# Reshaping a nanobody against a fungal TNFR-Cys domain

The target, a TNFR-Cys domain-containing protein from an unclassified Ophiocordyceps, reads: MIKSLVLLAATATQALSCSPFPCPASYGSCNKCIQHSGRTFALSRSLCGDYSESKCQRVYSGGSGLCADGCNLCICTAHGLATTEKRCLAYNYGECVRRRGLGLWDCGNGKCTCTECGIGFAV

The starting nanobody reads: QVQLVESGGGLVQPGGRLRLSCAASGFTDNNYIMQWYRQSPGTERELVAAITWNKGLTDYGDSVKGRFTISRDNAKTTVYLEMNSLKPEDTATYYCSALWGPTFYWGRGTQVTVSS

In silico complex, binder last:
């Protein structure tokens, strides 16, 4: 009885796990996605394959937006994706929720949310 | 050639305000990020503020959010940093920077000193 209760309590406190999968083609299959609250979010925004400015602009509507690190600004250039060099804190789910809440927020050209695997992005 | 010329630095008391300017030239498209970085002796350079020239998206370092505002004048190709509620820890050399293609371009810097 007491041993079973302790095991259940420990199991309950470890309810979240990070189980990413390759994104659908609309996000590029080289990126990783997660299901979060019944919706698919991308954990990265790699351009997949060779760089091209037009491909970059499809990912970053209008040619710039929030980088995949959820922190720096990114801009599409003729020579590659350029990023700012802000020092970014390591991801922590509890800290993300404390700062942003459990809902969605605007993150450049889409919506972001805190997930168990990092900041998730959806258009 | 890309040229960046800062102005507006100086000595100011705590709680004061300054406006920095950076006149830029030499870009052949709008696909660059204008930035303000700062550095104190013995520290690493840190991002203060950034603005994407093509969309006007802005971002700020955590230590200056709510006190500093980056803005631009497209016609003059000039970026500004409005600095309010200045603190002694804001004392640094402030650099205008442009990220264009694979290259960071840097101005010479302008000194800001916040002291009683």
């Amino acid at each position: 009885m007491i041993k079973s209760l302790v095991l259940l309590a420990a199991t309950a406190t470890q309810a979240l796990s990070c189980s990413p999968f390759p994104c659908p083609a609309s996000y590029g299959s080289c990126n990783k996605c997660i299901q979060h609250s019944g919706r698919t979010f991308a954990l990265s925004r790699s351009l997949c394959g060779d760089y091209s400015e037009s491909k970059c602009q499809r990912v970053y509507s209008g040619g710039s937006g929030l980088c995949a690190d959820g922190c720096n600004l990114c801009i599409c250039t003729a020579h590659g994706l350029a990023t700012t060099e802000k020092r970014c804190l390591a991801y922590n789910y509890g800290e993300c929720v404390r700062r942003r809440g459990l809902g969605l927020w605007d993150c450049g050209n889409g919506k972001c949310t805190c997930t168990e695997c990092g900041i998730g992005f959806a258009v | 050639q890309v040229q960046l010329v800062e102005s507006g630095g100086g000595l100011v008391q705590p709680g004061g305000r300054l406006r920095l300017s950076c006149a830029a030239s030499g870009f052949t498209d709008n696909n660059y990020i204008m930035q303000w970085y700062r550095q104190s002796p013995g520290t690493e350079r840190e991002l203060v503020a950034a603005i994407t020239w093509n969309k006007g998206l802005t971002d700020y370092g955590d230590s200056v959010k709510g006190r500093f505002t980056i803005s631009r004048d497209n016609a003059k190709t000039t970026v500004y940093l409005e600095m309010n509620s200045l603190k002694p820890e804001d004392t640094a050399t402030y650099y205008c920077s442009a990220l264009w293609g694979p290259t960071f371009y840097w101005g010479r810097g302008t000194q800001v000193t916040v002291s009683s």

The site is a patch of short strands and loops, mostly between target S61 and K86. The nanobody's CDR2 lies by target S64 and L73, its CDR3 by H79 and A82, and its framework by E85 and K86. Numbering is sequential along each chain, without an antibody scheme. Every structure and binding outcome here is computed, and none is measured. Each step modifies the parent sequence, the best design up to that point.

## F104→V

In CDR3, F104 rests against target E85. The variant's interaction is predicted to gain strength, and it becomes the parent sequence. Valine makes no lasting contact, and binder Y37 loses its hydrogen bond to the E85 backbone, so the contacts don't explain the gain.

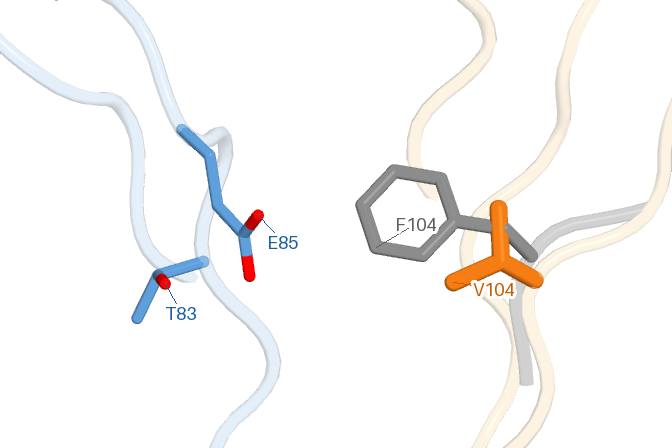
F104→V near target T83 and E85, with the old side chain gray, the new one orange and target residues blue. These views use one predicted model apiece and draw its polar contacts as dashes; a bond that most other predictions lack is treated as absent in the text.

## K55→G

K55 in CDR2 lies along target G62 and S64, hydrogen-bonding to the backbones of S61 and S64. When glycine is introduced, predicted binding is greatly weakened, so lysine stays. No reliable pose emerges; losing the side chain and loosening the loop could both contribute.

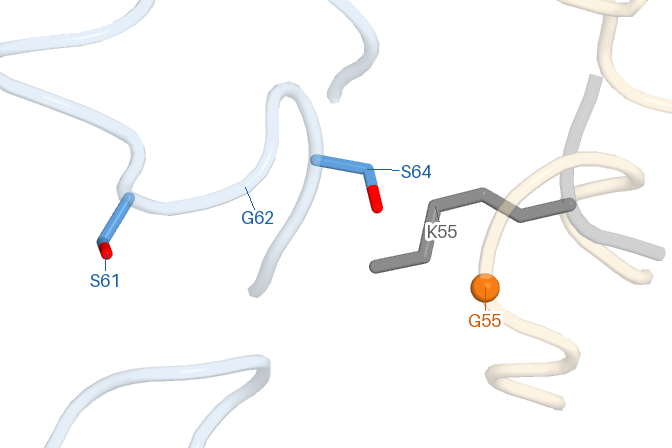
K55→G beside target S61, G62 and S64.

## D59→E

D59 in CDR2 touches target L73 and forms a salt bridge with K86. After the swap, the binder is expected to bind as before, and aspartate is kept. Glutamate reaches target L66 and L73 while binder D62 takes over K86, suggesting that the bridge need not come from position 59.

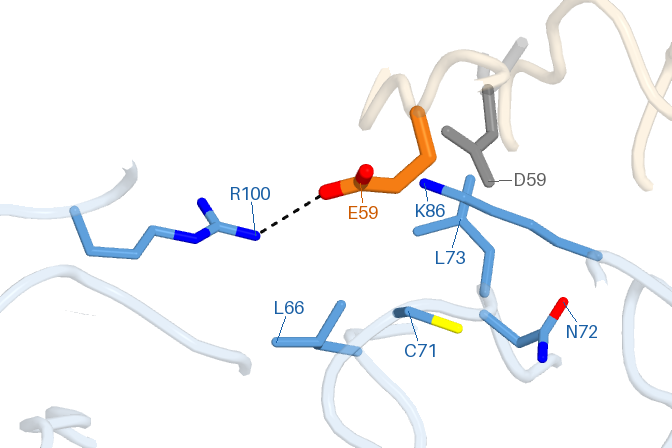
D59→E near target L66, L73 and K86.

## N30→L, K55→T and D59→Y

N30 in CDR1 grazes target I75, K55 holds the S61–S64 stretch, and D59 pairs with K86. The modelled interaction loses strength, and the trio is dropped. The complex has no dependable pose, and no single swap can be blamed.

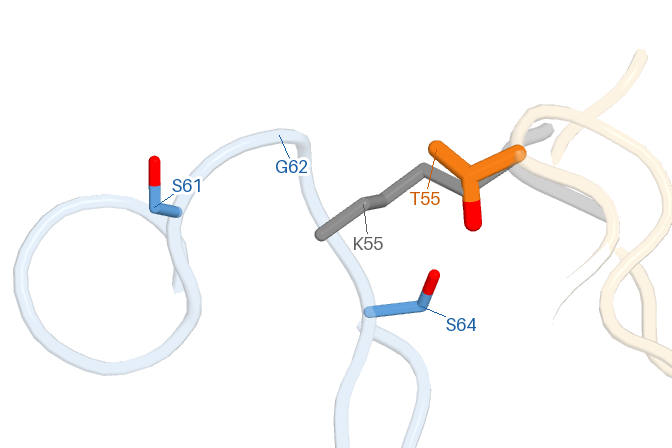
K55→T beside target S61, G62 and S64, with the variant laid onto the earlier pose.

## A50→Q, L57→F and G101→Q

In CDR2, A50 brushes target L73 and T84, and L57 rests on G65; G101 in CDR3 skims target T77 and A82. With these swaps, predicted binding is much weakened, so none is kept. The binder cannot be placed confidently. All three add bulk, making crowding plausible.

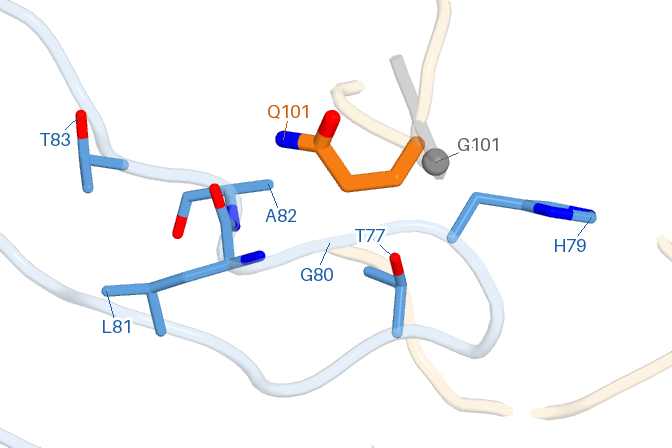
G101→Q near target T77, H79 and A82, with the variant laid onto the earlier pose.

## L57→S

Here L57, lying against target G65, changes alone. The binder is then predicted to bind more loosely, and leucine stays. Serine only grazes target L73, and binder T52 loses its hydrogen bond to S64. Leucine's shape may help seat CDR2.

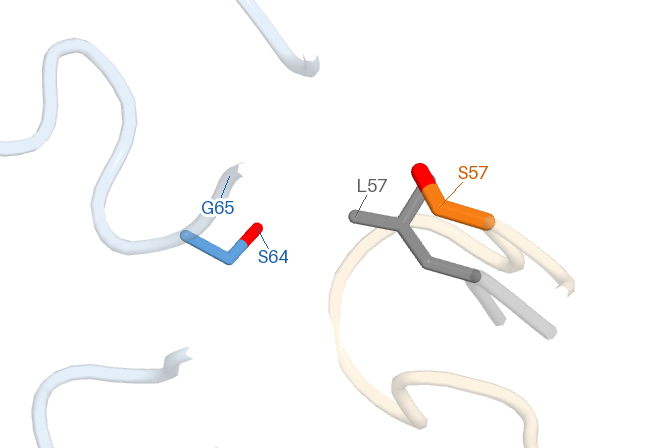
L57→S beside target S64 and G65.

## T52→I and W100→Y

T52 in CDR2 hydrogen-bonds to target S64 and touches L73, while W100 in CDR3 has no consistent contact. The interaction gains predicted strength, and both swaps carry forward. I52 covers target S64, G65 and L73, Y100 makes no stable contact in this model, and binder N31 trades target E53 for I75. Better nonpolar packing is a reasonable guess, though neither swap is isolated.

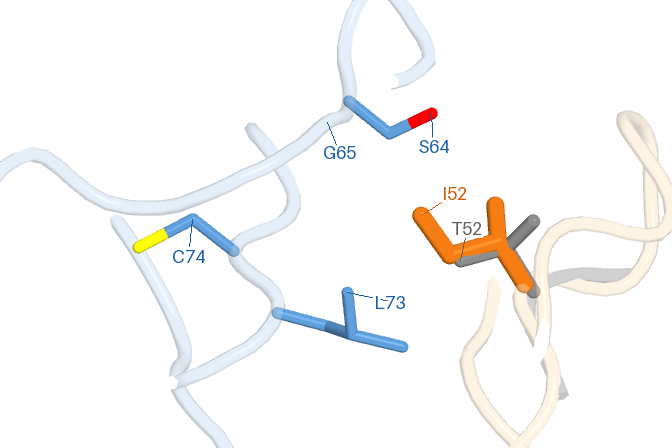
T52→I among target S64, G65 and L73, with the old binder laid onto the new pose.

## N31→D

N31 in CDR1 now leans on target I75. When aspartate is introduced, computed binding is sharply weakened, and the swap is discarded. No trustworthy pose remains. The shape hardly changes, so the likely trouble is charge beside nonpolar I75 and near acidic E53.

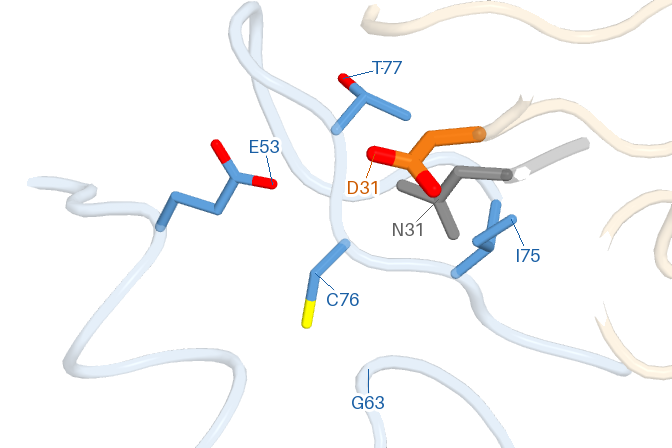
N31→D near target E53, I75 and T77.

## K55→R

K55 now lies by target G62 and G108, hydrogen-bonding to S61, S64 and G108. After the swap, the binder is expected to hold more loosely, so lysine remains. Arginine lies against target N109 without those hydrogen bonds. Positive charge alone evidently isn't enough here.

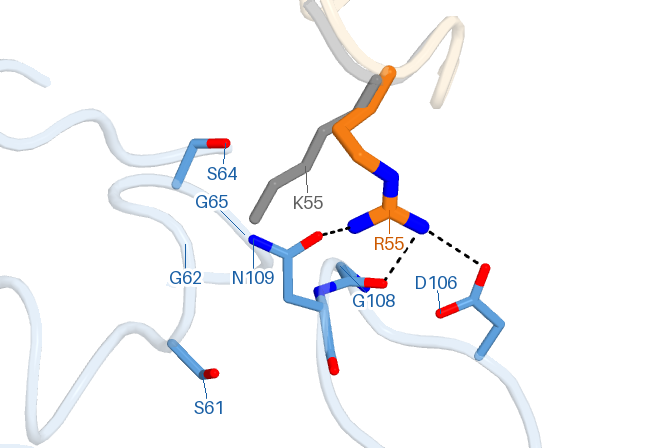
K55→R near target S61, S64, G108 and N109.

## L99→A

L99 in CDR3 presses against target T83. The variant is predicted to gain strength and becomes the parent sequence. Alanine only brushes target A82 and T83, but binder I33 in CDR1 gives up L73 and meets A82, T83 and T84. The smaller side chain probably lets I33 settle against this stretch.

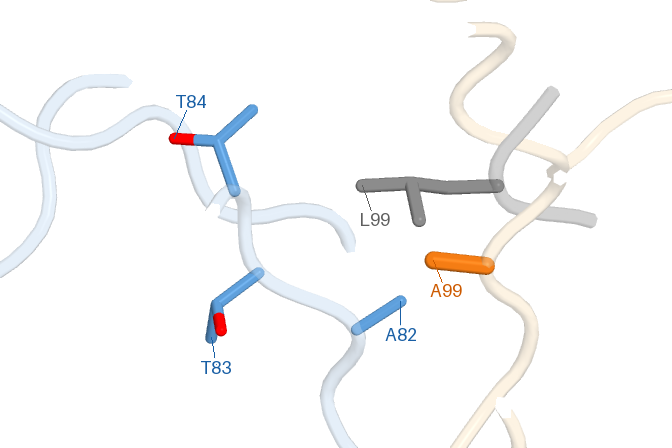
L99→A beside target A82, T83 and T84.

## I52→V

I52 now spans target L73 and I75. With valine in its place, modelled binding is greatly weakened, so isoleucine stays. Valine keeps I75 but loses L73, apparently being one carbon too short to cover both.

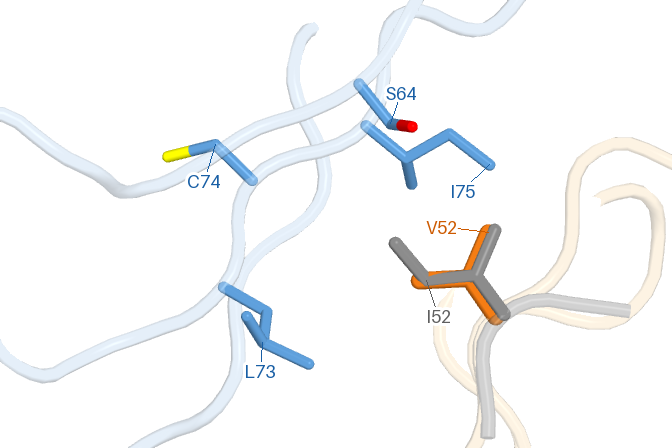
I52→V beside target L73 and I75.

## G101→D

The backbone of binder G101 now hydrogen-bonds to target T77. After the swap, the binder is predicted to bind far more loosely, and glycine is retained. As with the earlier glutamine-containing variant, no convincing pose forms. This close approach may leave little room for a side chain.

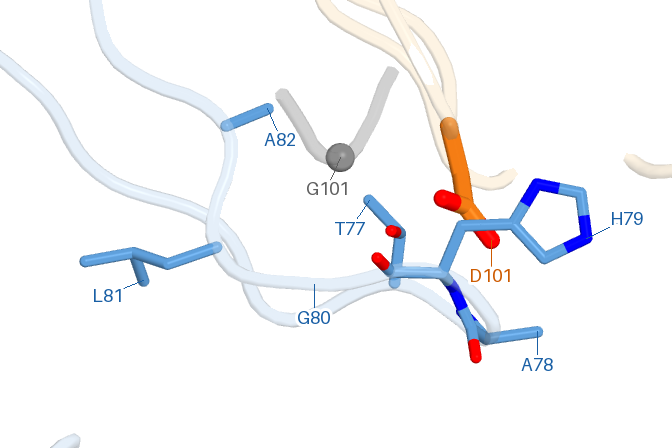
G101→D near target T77, H79 and A82, with the variant laid onto the earlier pose.

## Y100→L

In the current parent sequence, Y100 lies against target T77 and H79. The variant keeps about the same predicted strength and is not adopted. Leucine has no persistent contact and binder G101 loses its hydrogen bond, but binder N31 bonds to the target C76 backbone and binder P102 meets G80, perhaps compensating.

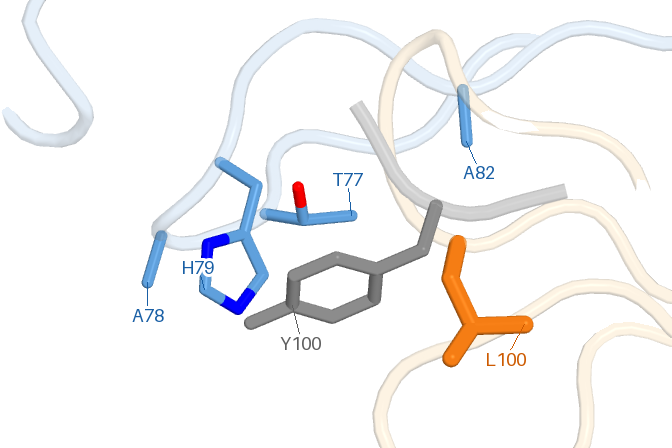
Y100→L near target T77 and H79.

## D29→T, I52→T and A99→L

D29 in CDR1 has no regular contact, I52 spans target L73 and I75, and A99 skims A82 and T83. When these swaps are introduced, predicted binding is severely weakened, and all are dropped. T29 stays unengaged, T52 touches only target S64, and L99 meets T83 and T84 while binder I33 loses A82 and T83. This fits the earlier results at 52 and 99 without apportioning the loss.

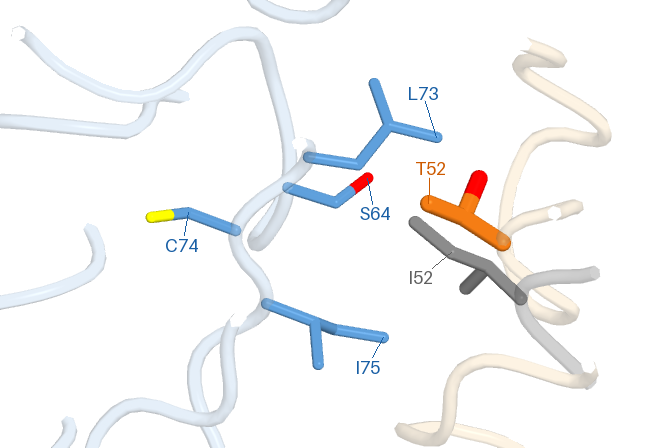
I52→T near target S64, L73 and I75.

## N31→R

N31 still rests on target I75. After the swap, the binder is expected to bind more loosely, so asparagine stays. Arginine forms a salt bridge with target E53 but leaves I75, and that pairing seemingly cannot repay the lost packing.

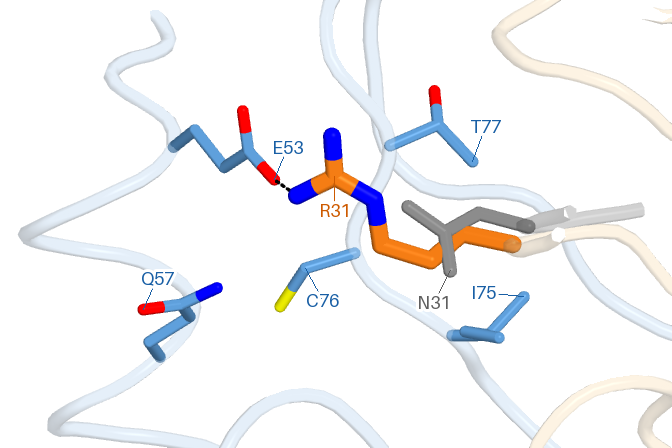
N31→R near target E53 and I75.

## N31→T, K55→N and D59→L

N31 touches target I75, K55 now hydrogen-bonds to the G62 backbone, and D59 contacts L73 and K86. The computed interaction gains strength, and all three carry forward. T31 meets target I75 and T77, N55 hydrogen-bonds to S64, and L59 nestles among N72, L73, T84 and K86, while binder D62 supplies the K86 salt bridge. Broader packing with the charge pair preserved may explain the gain, but the credit belongs to the set.

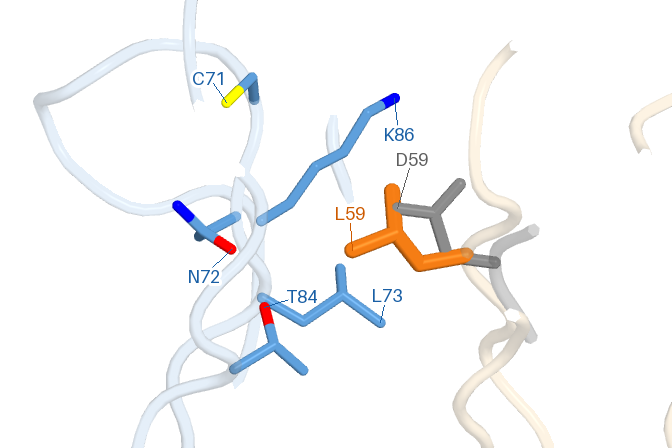
D59→L among target N72, L73, T84 and K86.

## N55→K and Y100→R

N55 hydrogen-bonds to target S64, and Y100 lies against T77 and H79. With both swaps, predicted binding is much weakened, and neither is kept. Lysine merely grazes target G62, S64 and N109, while arginine hydrogen-bonds to H79 but loses T77. Either change could be responsible.

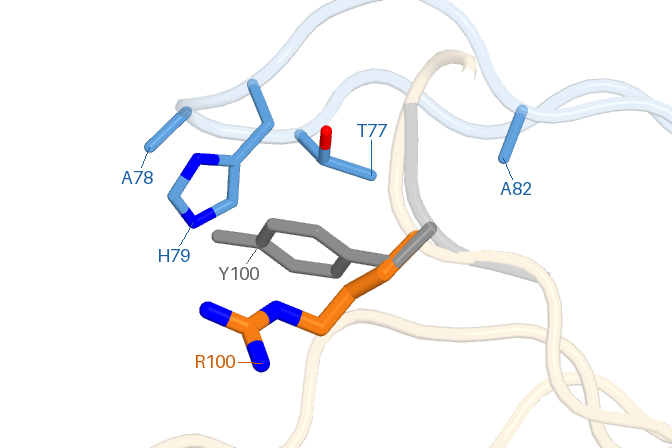
Y100→R near target T77 and H79.

## T31→V, L59→Q and Y100→R

T31 touches target I75 and T77, L59 sits among N72, L73, T84 and K86, and Y100 covers T77 and H79. After these swaps, the modelled binder holds far more loosely, so the parent sequence stands. V31 disengages, Q59 keeps target L73 and hydrogen-bonds to T84 and the C71 backbone, and R100 again bonds to H79. New hydrogen bonds apparently don't offset lost packing, though arginine is never tested alone.

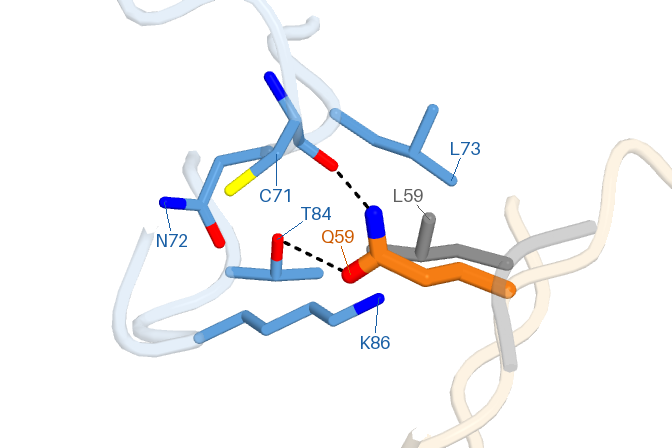
L59→Q among target C71, L73, T84 and K86.

## Y100→Q

Y100, against target T77 and H79, now changes alone. The interaction is predicted to lose strength, and tyrosine stays. Glutamine touches the same residues, but binder T31 loses target I75. Since leucine was tolerated earlier, nonpolar bulk may matter more here than those particular contacts.

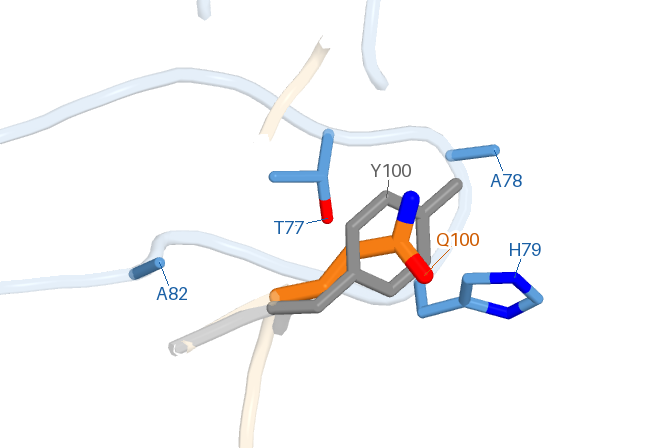
Y100→Q near target T77 and H79.

## What this target wants

The best design overall carries N31→T, T52→I, K55→N, D59→L, L99→A, W100→Y and F104→V. Its interface is confidently modelled, and its predicted binding is far better than the start's.

Its sequence is: QVQLVESGGGLVQPGGRLRLSCAASGFTDNTYIMQWYRQSPGTERELVAAIIWNNGLTLYGDSVKGRFTISRDNAKTTVYLEMNSLKPEDTATYYCSAAYGPTVYWGRGTQVTVSS

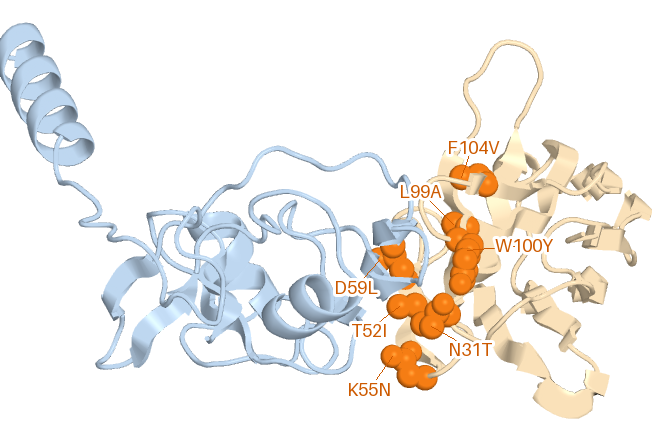
The final complex, with the target pale blue, the binder pale orange and side chains that differ from the start as orange spheres.

The predictions favor nonpolar cover for target L73 and I75. Binder I52 spans both, with I33 against I75 and L59 against L73. Position 31 appears to suit a compact, neutral, polar residue, and position 55 one that can hydrogen-bond to target S64. The support for T31, N55 and L59 comes from their joint introduction.

In CDR3, the models favor alanine at 99, apparently letting binder I33 reach target A82–T84, and glycine at 101, whose backbone bonds to T77. Tyrosine at 100 and proline at 102 lie against target H79, though leucine can serve at 100. Valine is preferred to phenylalanine at 104, for unclear reasons. The framework holds the site's edge: Y37 bonds to the target E85 backbone, while L47, Y60 and D62 gather around K86.

The predictions argue against charge at binder position 31, shortening I52, glycine or arginine at 55, serine at 57, glutamine and possibly arginine at 100, and added bulk at 99 or 101. In these models, a new salt bridge or hydrogen bond seldom makes up for lost packing.